The binder covered a surface of a Bacillota bacterium single-stranded DNA-binding protein where strands bearing hydrophobic side chains, an adjoining loop and a polar helix came together. The binder was a nanobody (VHH), numbered here sequentially along its chain rather than by an antibody convention. All structures and binding outcomes were computational predictions, and none was measured experimentally.

Target sequence: MNINNITIAGRLTNDPELTFIGDKGTPKATFKLAVNRIGTDKTDFVPVEVFGNQAENCEKYLVKGQVAGVTGSLRIDSWQKDGNWNSRTYVVASSVQFGNKPNGKQEETRDEEPETVPF

Starting nanobody: DVQLVESGGGLVQPGGSLRLSCAASGDTSIISVYGWYRQAPGKQRELVATIGRSGSTGYADSVKGRFTISRDNAKNTVYLQMNSLRPEDTAVYYCNAANFRGPGDPIDYWGQGTLVTVSS

This is the structural model for those sequences.
């Protein structure tokens, strides 16, 4: 049995960063989601990676403080550096839904309203 | 399908400049990333520069500050401005157009290449 699925929603803590990685120049967008724990004041900051066409859309349309929904897979990378184990836990998105922009916080007016995910 | 035709290659002295052009035709609306690659004789093809739909760019370390990728959407053409050319930049330069639907390998298209020779 192989089940690996994550569905989360929250607000971006930063504008997405777009880079082009690997020998094929694959677009990769990175950001973190602030996901509140139900019934607490605690927040989980979940790193999210998005690849390909969706990565470009995330960089173009998402901003810090905006709500987004992410469906994807949990990834844990582990490696040794100087004899010490390191790990990074993040979500590789299969889809991203764009939610509400931050309330009354935009100092820079966008020329157009954010739309539903264009995919 | 997408067709790519490169032009602008040639012989240039070290320190010189060239501007490569890549004219794209066909169903270009599906392309998310254009790139320039190069392959020197006996070596593996390497990525030189990329440009996405939003205009965001990426460069190999070996060409940062010397090469500039750009695009003209009206002409459906991608350019590589190459300044301060060195003998190690000698290669066949290929234009690539790619559609990245996910983290896997892209569906991509290649031009036939244009030769750049940097020699005194």
């Amino acid at each position: 049995m192989n089940i690996n699925n994550i569905t989360i929603a929250g607000r971006l803590t930063n504008d997405p960063e777009l880079t082009f990685i690997g020998d094929k120049g694959t677009p990769k967008a990175t950001f973190k989601l602030a996901v509140n724990r139900i019934g607490t004041d605690k927040t989980d900051f979940v790193p999210v990676e998005v690849f390909g066409n969706q990565a470009e859309n995330c960089e173009k349309y998402l901003v810090k403080g905006q709500v987004a929904g992410v469906t994807g897979s949990l990834r844990i990378d582990s490696w040794q550096k100087d004899g010490n184990w390191n790990s990074r836990t993040y979500v590789v998105a299969s889809s991203v839904q764009f939610g509400n922009k931050p309330n009354g916080k935009q100092e820079e007016t966008r020329d157009e309203e954010p739309e539903t995910v264009p995919f | 399908d997408v067709q790519l035709v490169e032009s602008g290659g040639g012989l240039v002295q070290p320190g010189g400049s060239l501007r490569l052009s890549c004219a794209a035709s066909g169903d270009t609306s599906i392309i998310s990333v254009y790139g320039w690659y190069r392959q020197a004789p006996g070596k593996q093809r390497e990525l030189v520069a990329t440009i996405g739909r939003s205009g965001s760019t990426g460069y190999a370390d070996s060409v940062k500050g010397r090469f500039t990728i750009s695009r003209d959407n009206a002409k459906n053409t991608v350019y590589l401005q190459m300044n301060s050319l060195r003998p190690e930049d000698t290669a066949v330069y290929y234009c690539n157009a790619a559609n990245f639907r996910g983290p896997g390998d892209p569906i991509d298209y290649w031009g036939q290449g244009t030769l750049v020779t940097v020699s005194s």

In the starting model, binder Val33, Thr50 and Ser56 lay against target Phe20. Binder Phe100 rested on target Lys24, Thr26, Pro27 and Gly52, and its backbone hydrogen-bonded to that of target Asn53. Binder Ser32 and Asn99 also bonded to Asn53, while binder Arg53 and Ser54 bonded to Glu56 and Glu59 of the target helix, respectively. Each trial was made on, and compared with, the best design so far, called the incumbent.

Trial 1, S32Y + S56G + G102Y, ranked worse than the starting design. Binder Ser32 in CDR1 had hydrogen-bonded to target Asn53, Ser56 in CDR2 had leaned on target Phe20, and Gly102 in CDR3 had grazed target Gly52. The variant could not be placed reliably, so its contacts were unknown. The tyrosines may have crowded sites that had held very small residues.

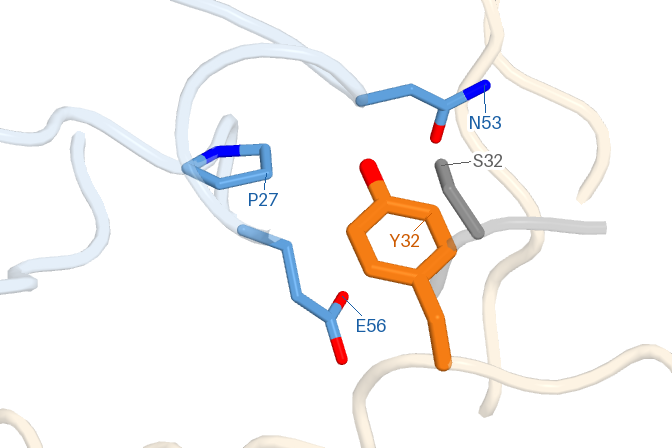
S32Y near target Pro27, Asn53 and Glu56, with the old side chain in gray, the new one in orange and target residues in blue. Dashes in these pictures mark polar contacts in a single prediction; only those that persist from model to model count as bonds in the text.

In trial 2, R53S + F100W was disfavored by the calculation. Arg53 in CDR2 had bonded to target Glu56 through its backbone, which serine could in principle also do. Tryptophan put a larger ring system where Phe100 had fitted between target Pro27 and Gly52. No dependable complex emerged to show which change mattered.

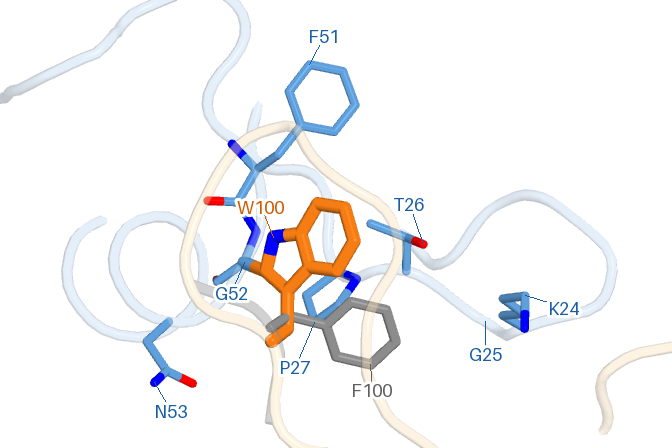
F100W beside target Lys24 to Pro27 and Phe51 to Asn53.

S32T + T50P, in trial 3, ranked far better and became the incumbent. Thr32 kept the hydrogen bond to target Asn53 and now packed against it too, plausibly through its added methyl group. Pro50 in CDR2 stayed on target Phe20, offering a nonpolar ring in place of a hydroxyl-bearing side chain, and binder Ser56 gained contact with target Leu18. Closer nonpolar packing may explain the gain, but the swaps were not tested separately.

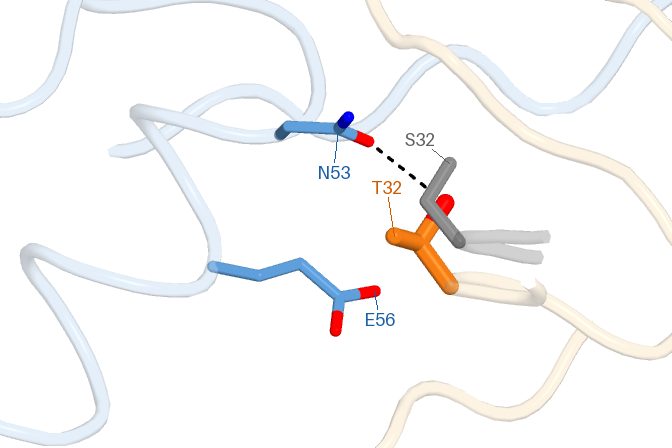
S32T next to target Asn53 and Glu56.

With P50G + F100K + D105T in trial 4, the modelled interaction got much weaker, and no trustworthy arrangement was found. Glycine removed the ring that had met target Phe20, and lysine put a flexible, charged chain where Phe100 had covered target Thr26, Pro27 and Gly52. Either loss seemed a likelier cause than replacing binder Asp105, which had only brushed target Lys24.

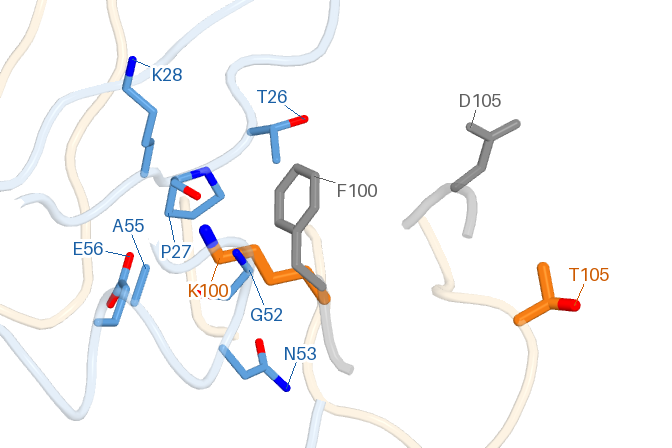
F100K and D105T laid onto the earlier design's pose, near target Thr26, Pro27, Gly52 and Asn53.

Trial 5 introduced T32K + V33H and scored far below the incumbent. In CDR1, Thr32 had engaged target Asn53, and Val33 had sat against target Phe20 and Pro27. The variant's position was uncertain, but a larger, more polar histidine was plausibly a poor match for the valine's hydrophobic site, and lysine lacked the threonine's short reach and hydroxyl.

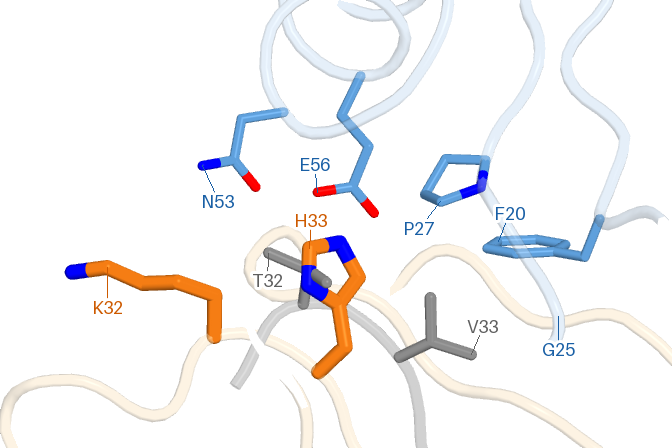
V33H and T32K with target Phe20, Pro27, Asn53 and Glu56.

R53E + F100Y + D105N was predicted to impair binding severely in trial 6, and gave no reliable model of the complex. Replacing binder Arg53 put a negative charge near target Glu56, inviting repulsion. Tyrosine added a hydroxyl to the ring lying by target Pro27 and Gly52, perhaps without room or a partner for it. Binder Asp105 had had only marginal contact with target Lys24.

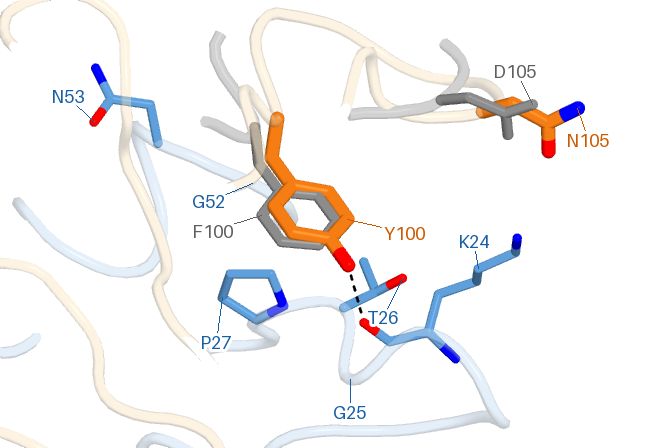
F100Y and D105N near target Lys24 to Pro27, Gly52 and Asn53.

In trial 7, I51V + S56A + F100M ranked far worse. In CDR2, Val51 skimmed target Phe20 as isoleucine had, and Ala56 retained the contacts with target Leu18 and Phe20. Met100 kept the backbone pairing with target Asn53 and reached Lys24, but lost Gly52 and a further hydrogen bond to Asn53. Binder Pro106 also came away from Lys24. The flexible methionine probably filled the site less well than a flat ring.

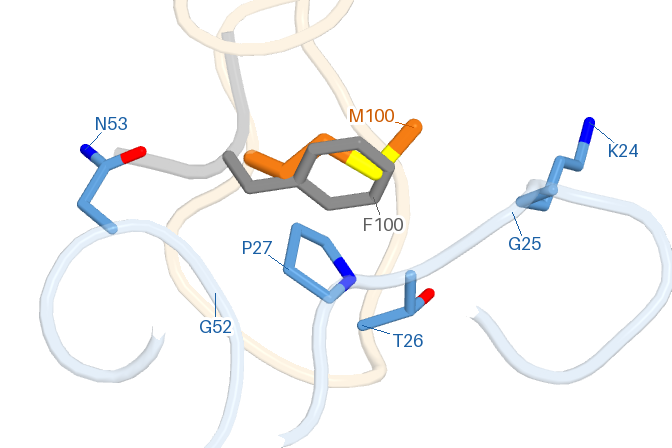
F100M against target Lys24 to Pro27, Gly52 and Asn53.

The calculation strongly disfavored S54N + F100L in trial 8. Ser54 in CDR2 had hydrogen-bonded to target Glu59, and Phe100 had spanned target Thr26, Pro27 and Gly52. The variant's binding mode was unresolved. If leucine was responsible, hydrophobicity alone was not enough at binder position 100.

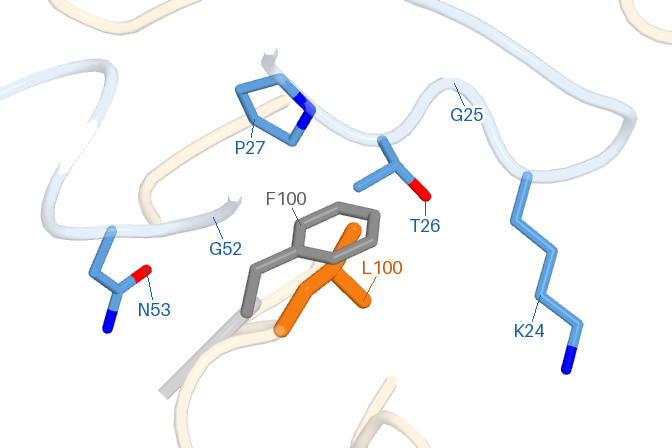
F100L laid onto the earlier design's pose, beside target Lys24 to Pro27, Gly52 and Asn53.

Trial 9, T32K + S54N, also scored far below the incumbent. Binder Lys32 still packed on target Asn53 but made no hydrogen bond to it, whereas binder Asn54 kept the bond to target Glu59 and added packing. Binder Arg53 exchanged its backbone bond to target Glu56 for a bond to Asn57 and came close to the like-charged Lys60. Repulsion and the lost bonds may have outweighed the new contacts.

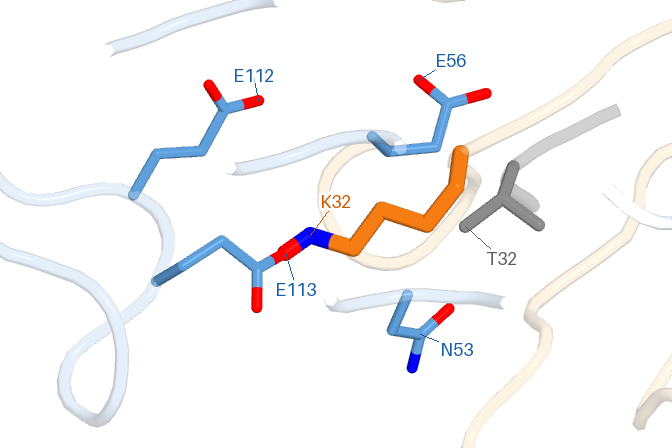
T32K with target Asn53, Glu56, Glu112 and Glu113.

In trial 10, S54Y + G58I + N99Y was predicted to improve binding and was carried forward. Binder Tyr54 gave up target Glu59 but lay against Glu56 and Lys60 and hydrogen-bonded to Asn57. A tyrosine ring can rest on the aliphatic parts of such long side chains while retaining a polar tip. Ile58 in CDR2 packed on target Phe20, which glycine had scarcely reached. Tyr99 in CDR3 left target Asn53 for the C-terminal Phe119, packing on it and bonding to its backbone. These gains apparently outweighed the loss of binder Thr32's bond to Asn53 and Ser56's contact with target Leu18.

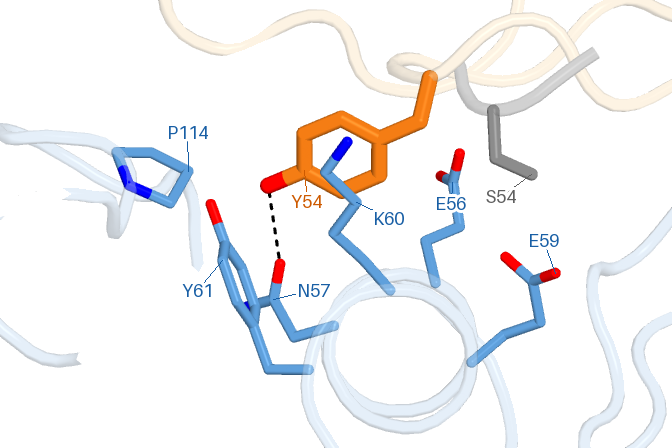
S54Y with target Glu56, Asn57, Glu59, Lys60 and Tyr61.

I30K + Y54G, in trial 11, made the modelled interaction much weaker. Neither new residue held a stable contact with the target. Ile30 in CDR1 had only grazed target Pro118, so the larger loss was probably the tyrosine's packing and hydrogen bond on the helix at Glu56, Asn57 and Lys60.

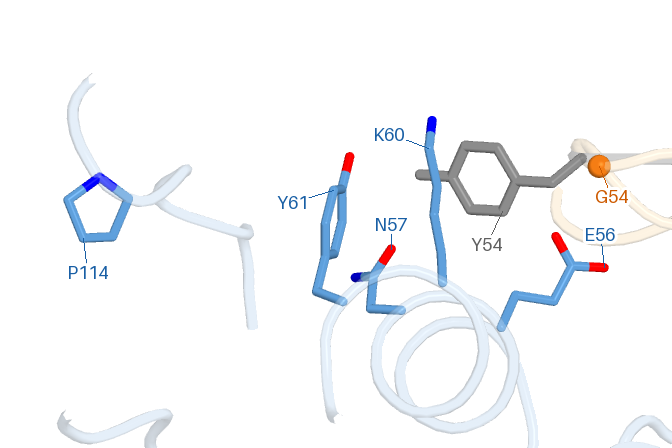
Y54G opposite target Glu56, Asn57, Lys60 and Tyr61.

Trial 12 brought T32R + P103F, which ranked worse. Binder Arg32 remained on target Asn53 and added a hydrogen bond to Asn57. Phe103 in CDR3 packed on target Phe51 as proline had, and binder Tyr99 gained contact with Asn53. Since contacts were added and none was lost, they did not explain the decline.

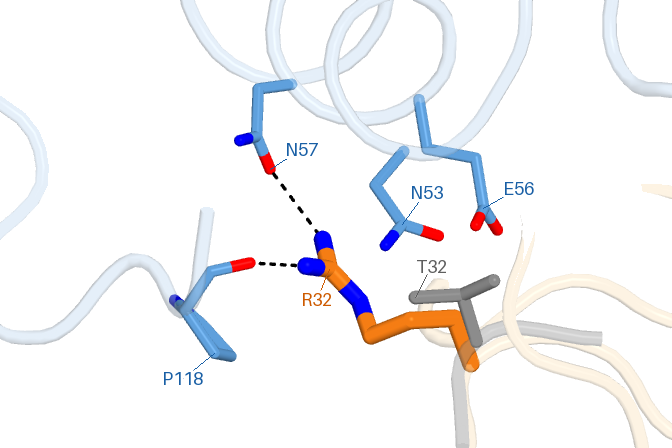
T32R near target Asn53, Glu56, Asn57 and Pro118.

Y54S + I58V + F100W scored below the incumbent in trial 13. Binder Ser54 regained target Glu59 at the cost of the tyrosine's broader hold on the helix, while Val58 stayed on target Phe20. Trp100 lost target Lys24 and still bonded to Asn53, but no longer backbone to backbone. Binder Thr32 recovered its bond to Asn53, yet framework Tyr37 lost its bond to the Lys24 backbone and binder Pro103 left target Phe51. The larger indole may have shifted the neighboring contacts.

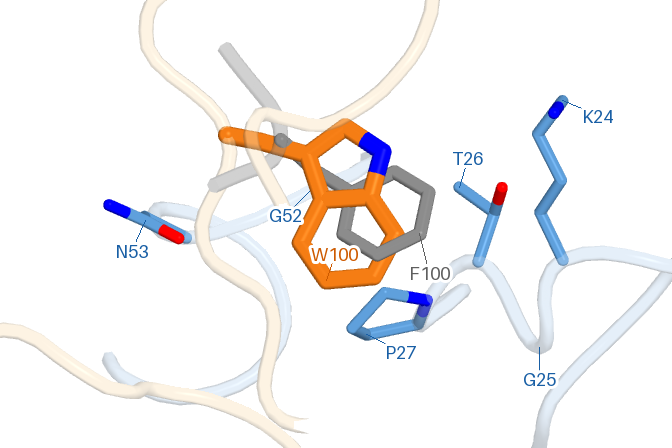
F100W against target Lys24 to Pro27, Gly52 and Asn53.

In trial 14, I30R + P50D + T57V was heavily disfavored and could not be positioned with confidence. Binder Ile30 and Thr57 had been peripheral, just touching target Pro118 and Phe20, respectively. Pro50 had packed directly on Phe20, so the likeliest cause was the cost of burying a carboxylate against that aromatic ring.

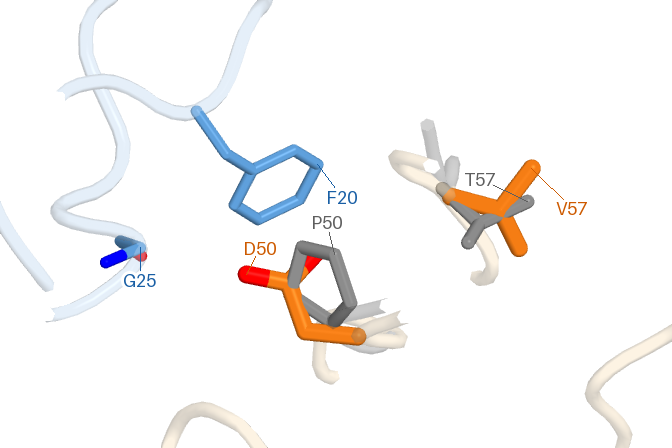
P50D and T57V laid onto the earlier design's pose, near target Phe20 and Gly25.

Y54D + F100Y ranked far worse in trial 15, again without a dependable model. Aspartate replaced the ring lying on the target helix with a short acidic group near Glu56 and Glu59. Tyrosine altered the ring that had covered target Lys24 to Pro27 and Gly52. Either could have destabilized the complex.

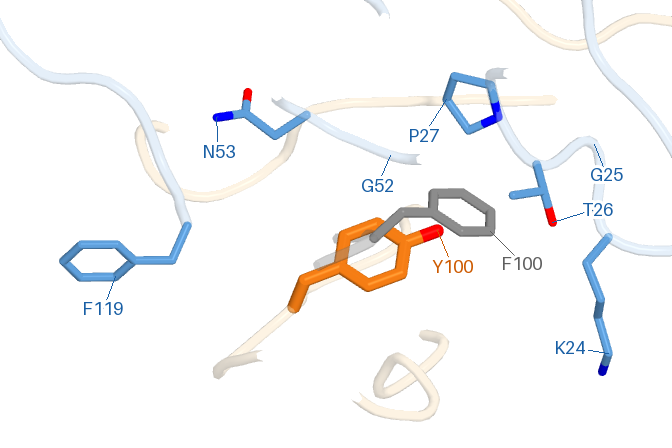
F100Y laid onto the earlier design's pose, beside target Lys24 to Pro27, Gly52 and Asn53.

For S29I + S56Q, in trial 16, the modelled interaction got weaker. Position 29 in CDR1 had no lasting target contact before or after. Binder Gln56 kept target Phe20, reached Leu18 and hydrogen-bonded to Glu59. These added contacts did not account for the result.

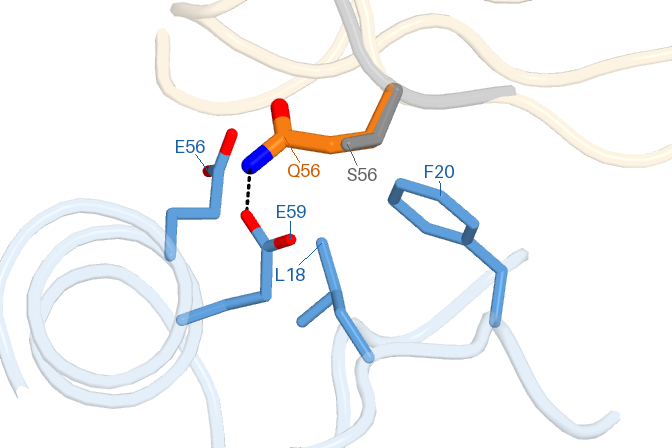
S56Q among target Leu18, Phe20, Glu56 and Glu59.

Trial 17, G52S + I58G + P103K, was favored by the calculation and became the incumbent. Ser52 in CDR2 packed on target Phe20 and Glu56, both of which glycine had only brushed. Binder Gly58 largely withdrew from Phe20, and binder Ser56 traded Phe20 for a hydrogen bond to target Glu59. Binder Lys103 kept the contact with target Phe51, although it brought a like charge near Arg75. Serine may have filled a small gap between strand and helix, but its share was not isolated. Bulk at binder position 58 was evidently dispensable in this combination.

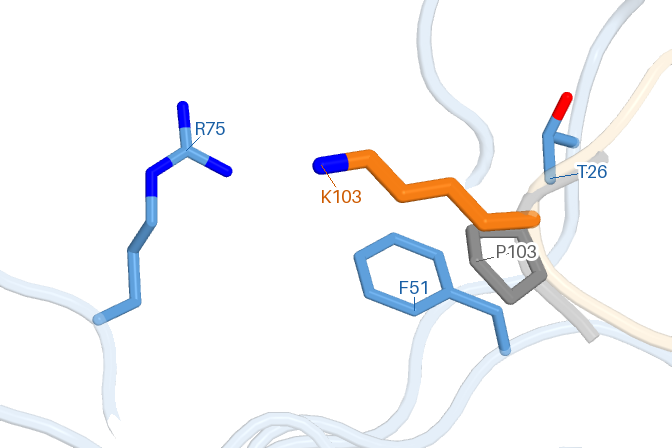
P103K near target Thr26, Phe51 and Arg75.

In trial 18, V33T + Y54R was predicted to impair binding greatly. Binder Thr33, with a hydroxyl in place of a valine methyl, kept target Pro27 but lost Phe20. Binder Arg54 formed a salt bridge with target Glu59, bonded through its backbone to Glu56 and stayed on Lys60, but lost the Asn57 bond and the Glu56 packing. Binder Thr32 also came off Glu56. The salt bridge apparently could not make up for these losses.

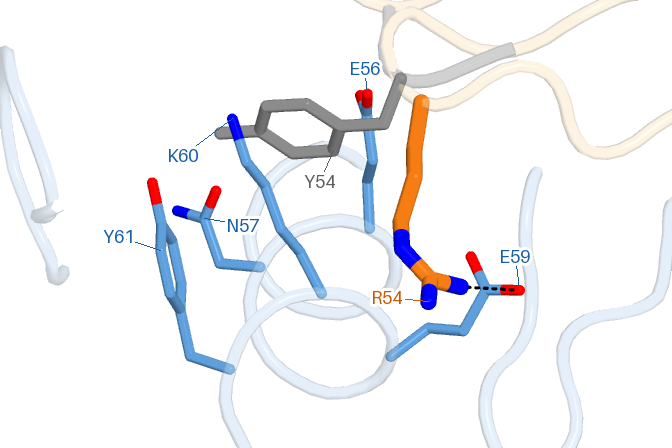
Y54R with target Glu56, Asn57, Glu59, Lys60 and Tyr61.

F100W + K103R ranked worse in trial 19. Binder Trp100 gained contact with target Gly25 and a hydrogen bond to Thr26, but again lost Lys24 and the backbone-to-backbone form of its bond to Asn53. Binder Arg103 added target Val92 to its Phe51 contact while remaining near Arg75, and binder Arg53 lost a bond to target Asn53. As in trial 13, tryptophan seemed to sit differently from phenylalanine.

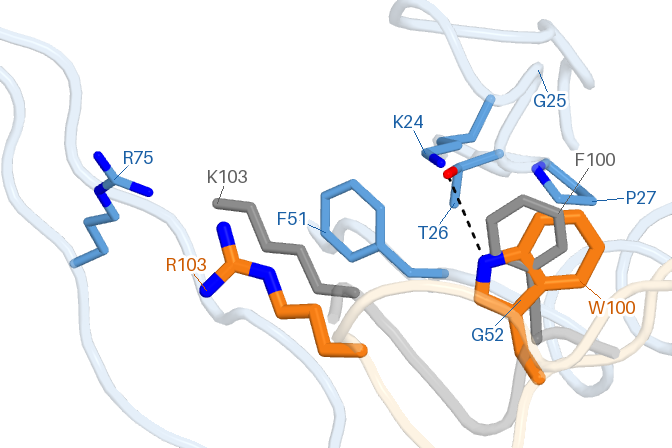
F100W and K103R near target Lys24 to Pro27, Phe51, Gly52 and Arg75.

The best design overall was that of trial 17, which carried S32T + T50P + G52S + S54Y + N99Y + P103K, position 58 having returned to glycine. It ranked far better than the start, and its interface was predicted with confidence.

Final nanobody: DVQLVESGGGLVQPGGSLRLSCAASGDTSIITVYGWYRQAPGKQRELVAPISRYGSTGYADSVKGRFTISRDNAKNTVYLQMNSLRPEDTAVYYCNAAYFRGKGDPIDYWGQGTLVTVSS

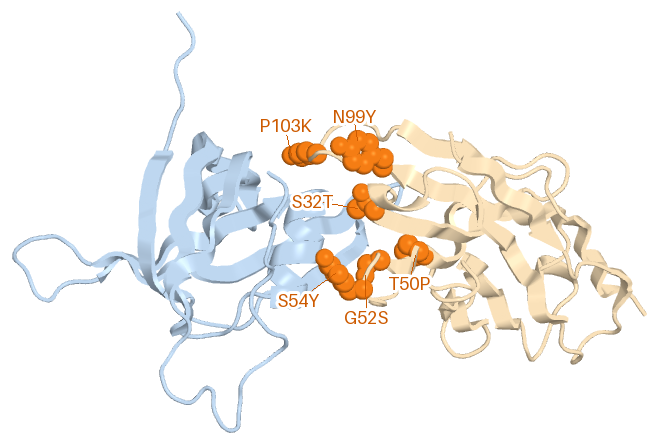
The final complex, with the target in pale blue, the binder in pale orange and side chains that differ from the start as orange spheres.

Because swaps always came in groups, the preferences at single positions remained inferences. The predictions favored compact, uncharged side chains around target Phe20, supplied by binder Val33, Pro50 and Ser52. They favored phenylalanine at binder position 100, covering target Lys24, Thr26, Pro27 and Gly52 while pairing its backbone with Asn53. Every variant with tryptophan, tyrosine, methionine, leucine or lysine there ranked lower. Binder Tyr37 and Pro106 held the same target loop at Lys24.

Along the target helix, the calculation favored a polar aromatic, binder Tyr54, lying on Glu56 and Lys60 and bonding to Asn57. Binder Arg53 and Ser56 added hydrogen bonds, and the small Thr32 added packing. Lysine at binder position 103 was tolerated on target Phe51 despite nearby Arg75. The predictions argued against long or bulky side chains at binder position 32, polar ones at 33, glycine or aspartate at 50, and acidic ones at 53 or 54, facing the helix glutamates. An extra hydrogen bond or salt bridge was not in itself enough to improve predicted binding.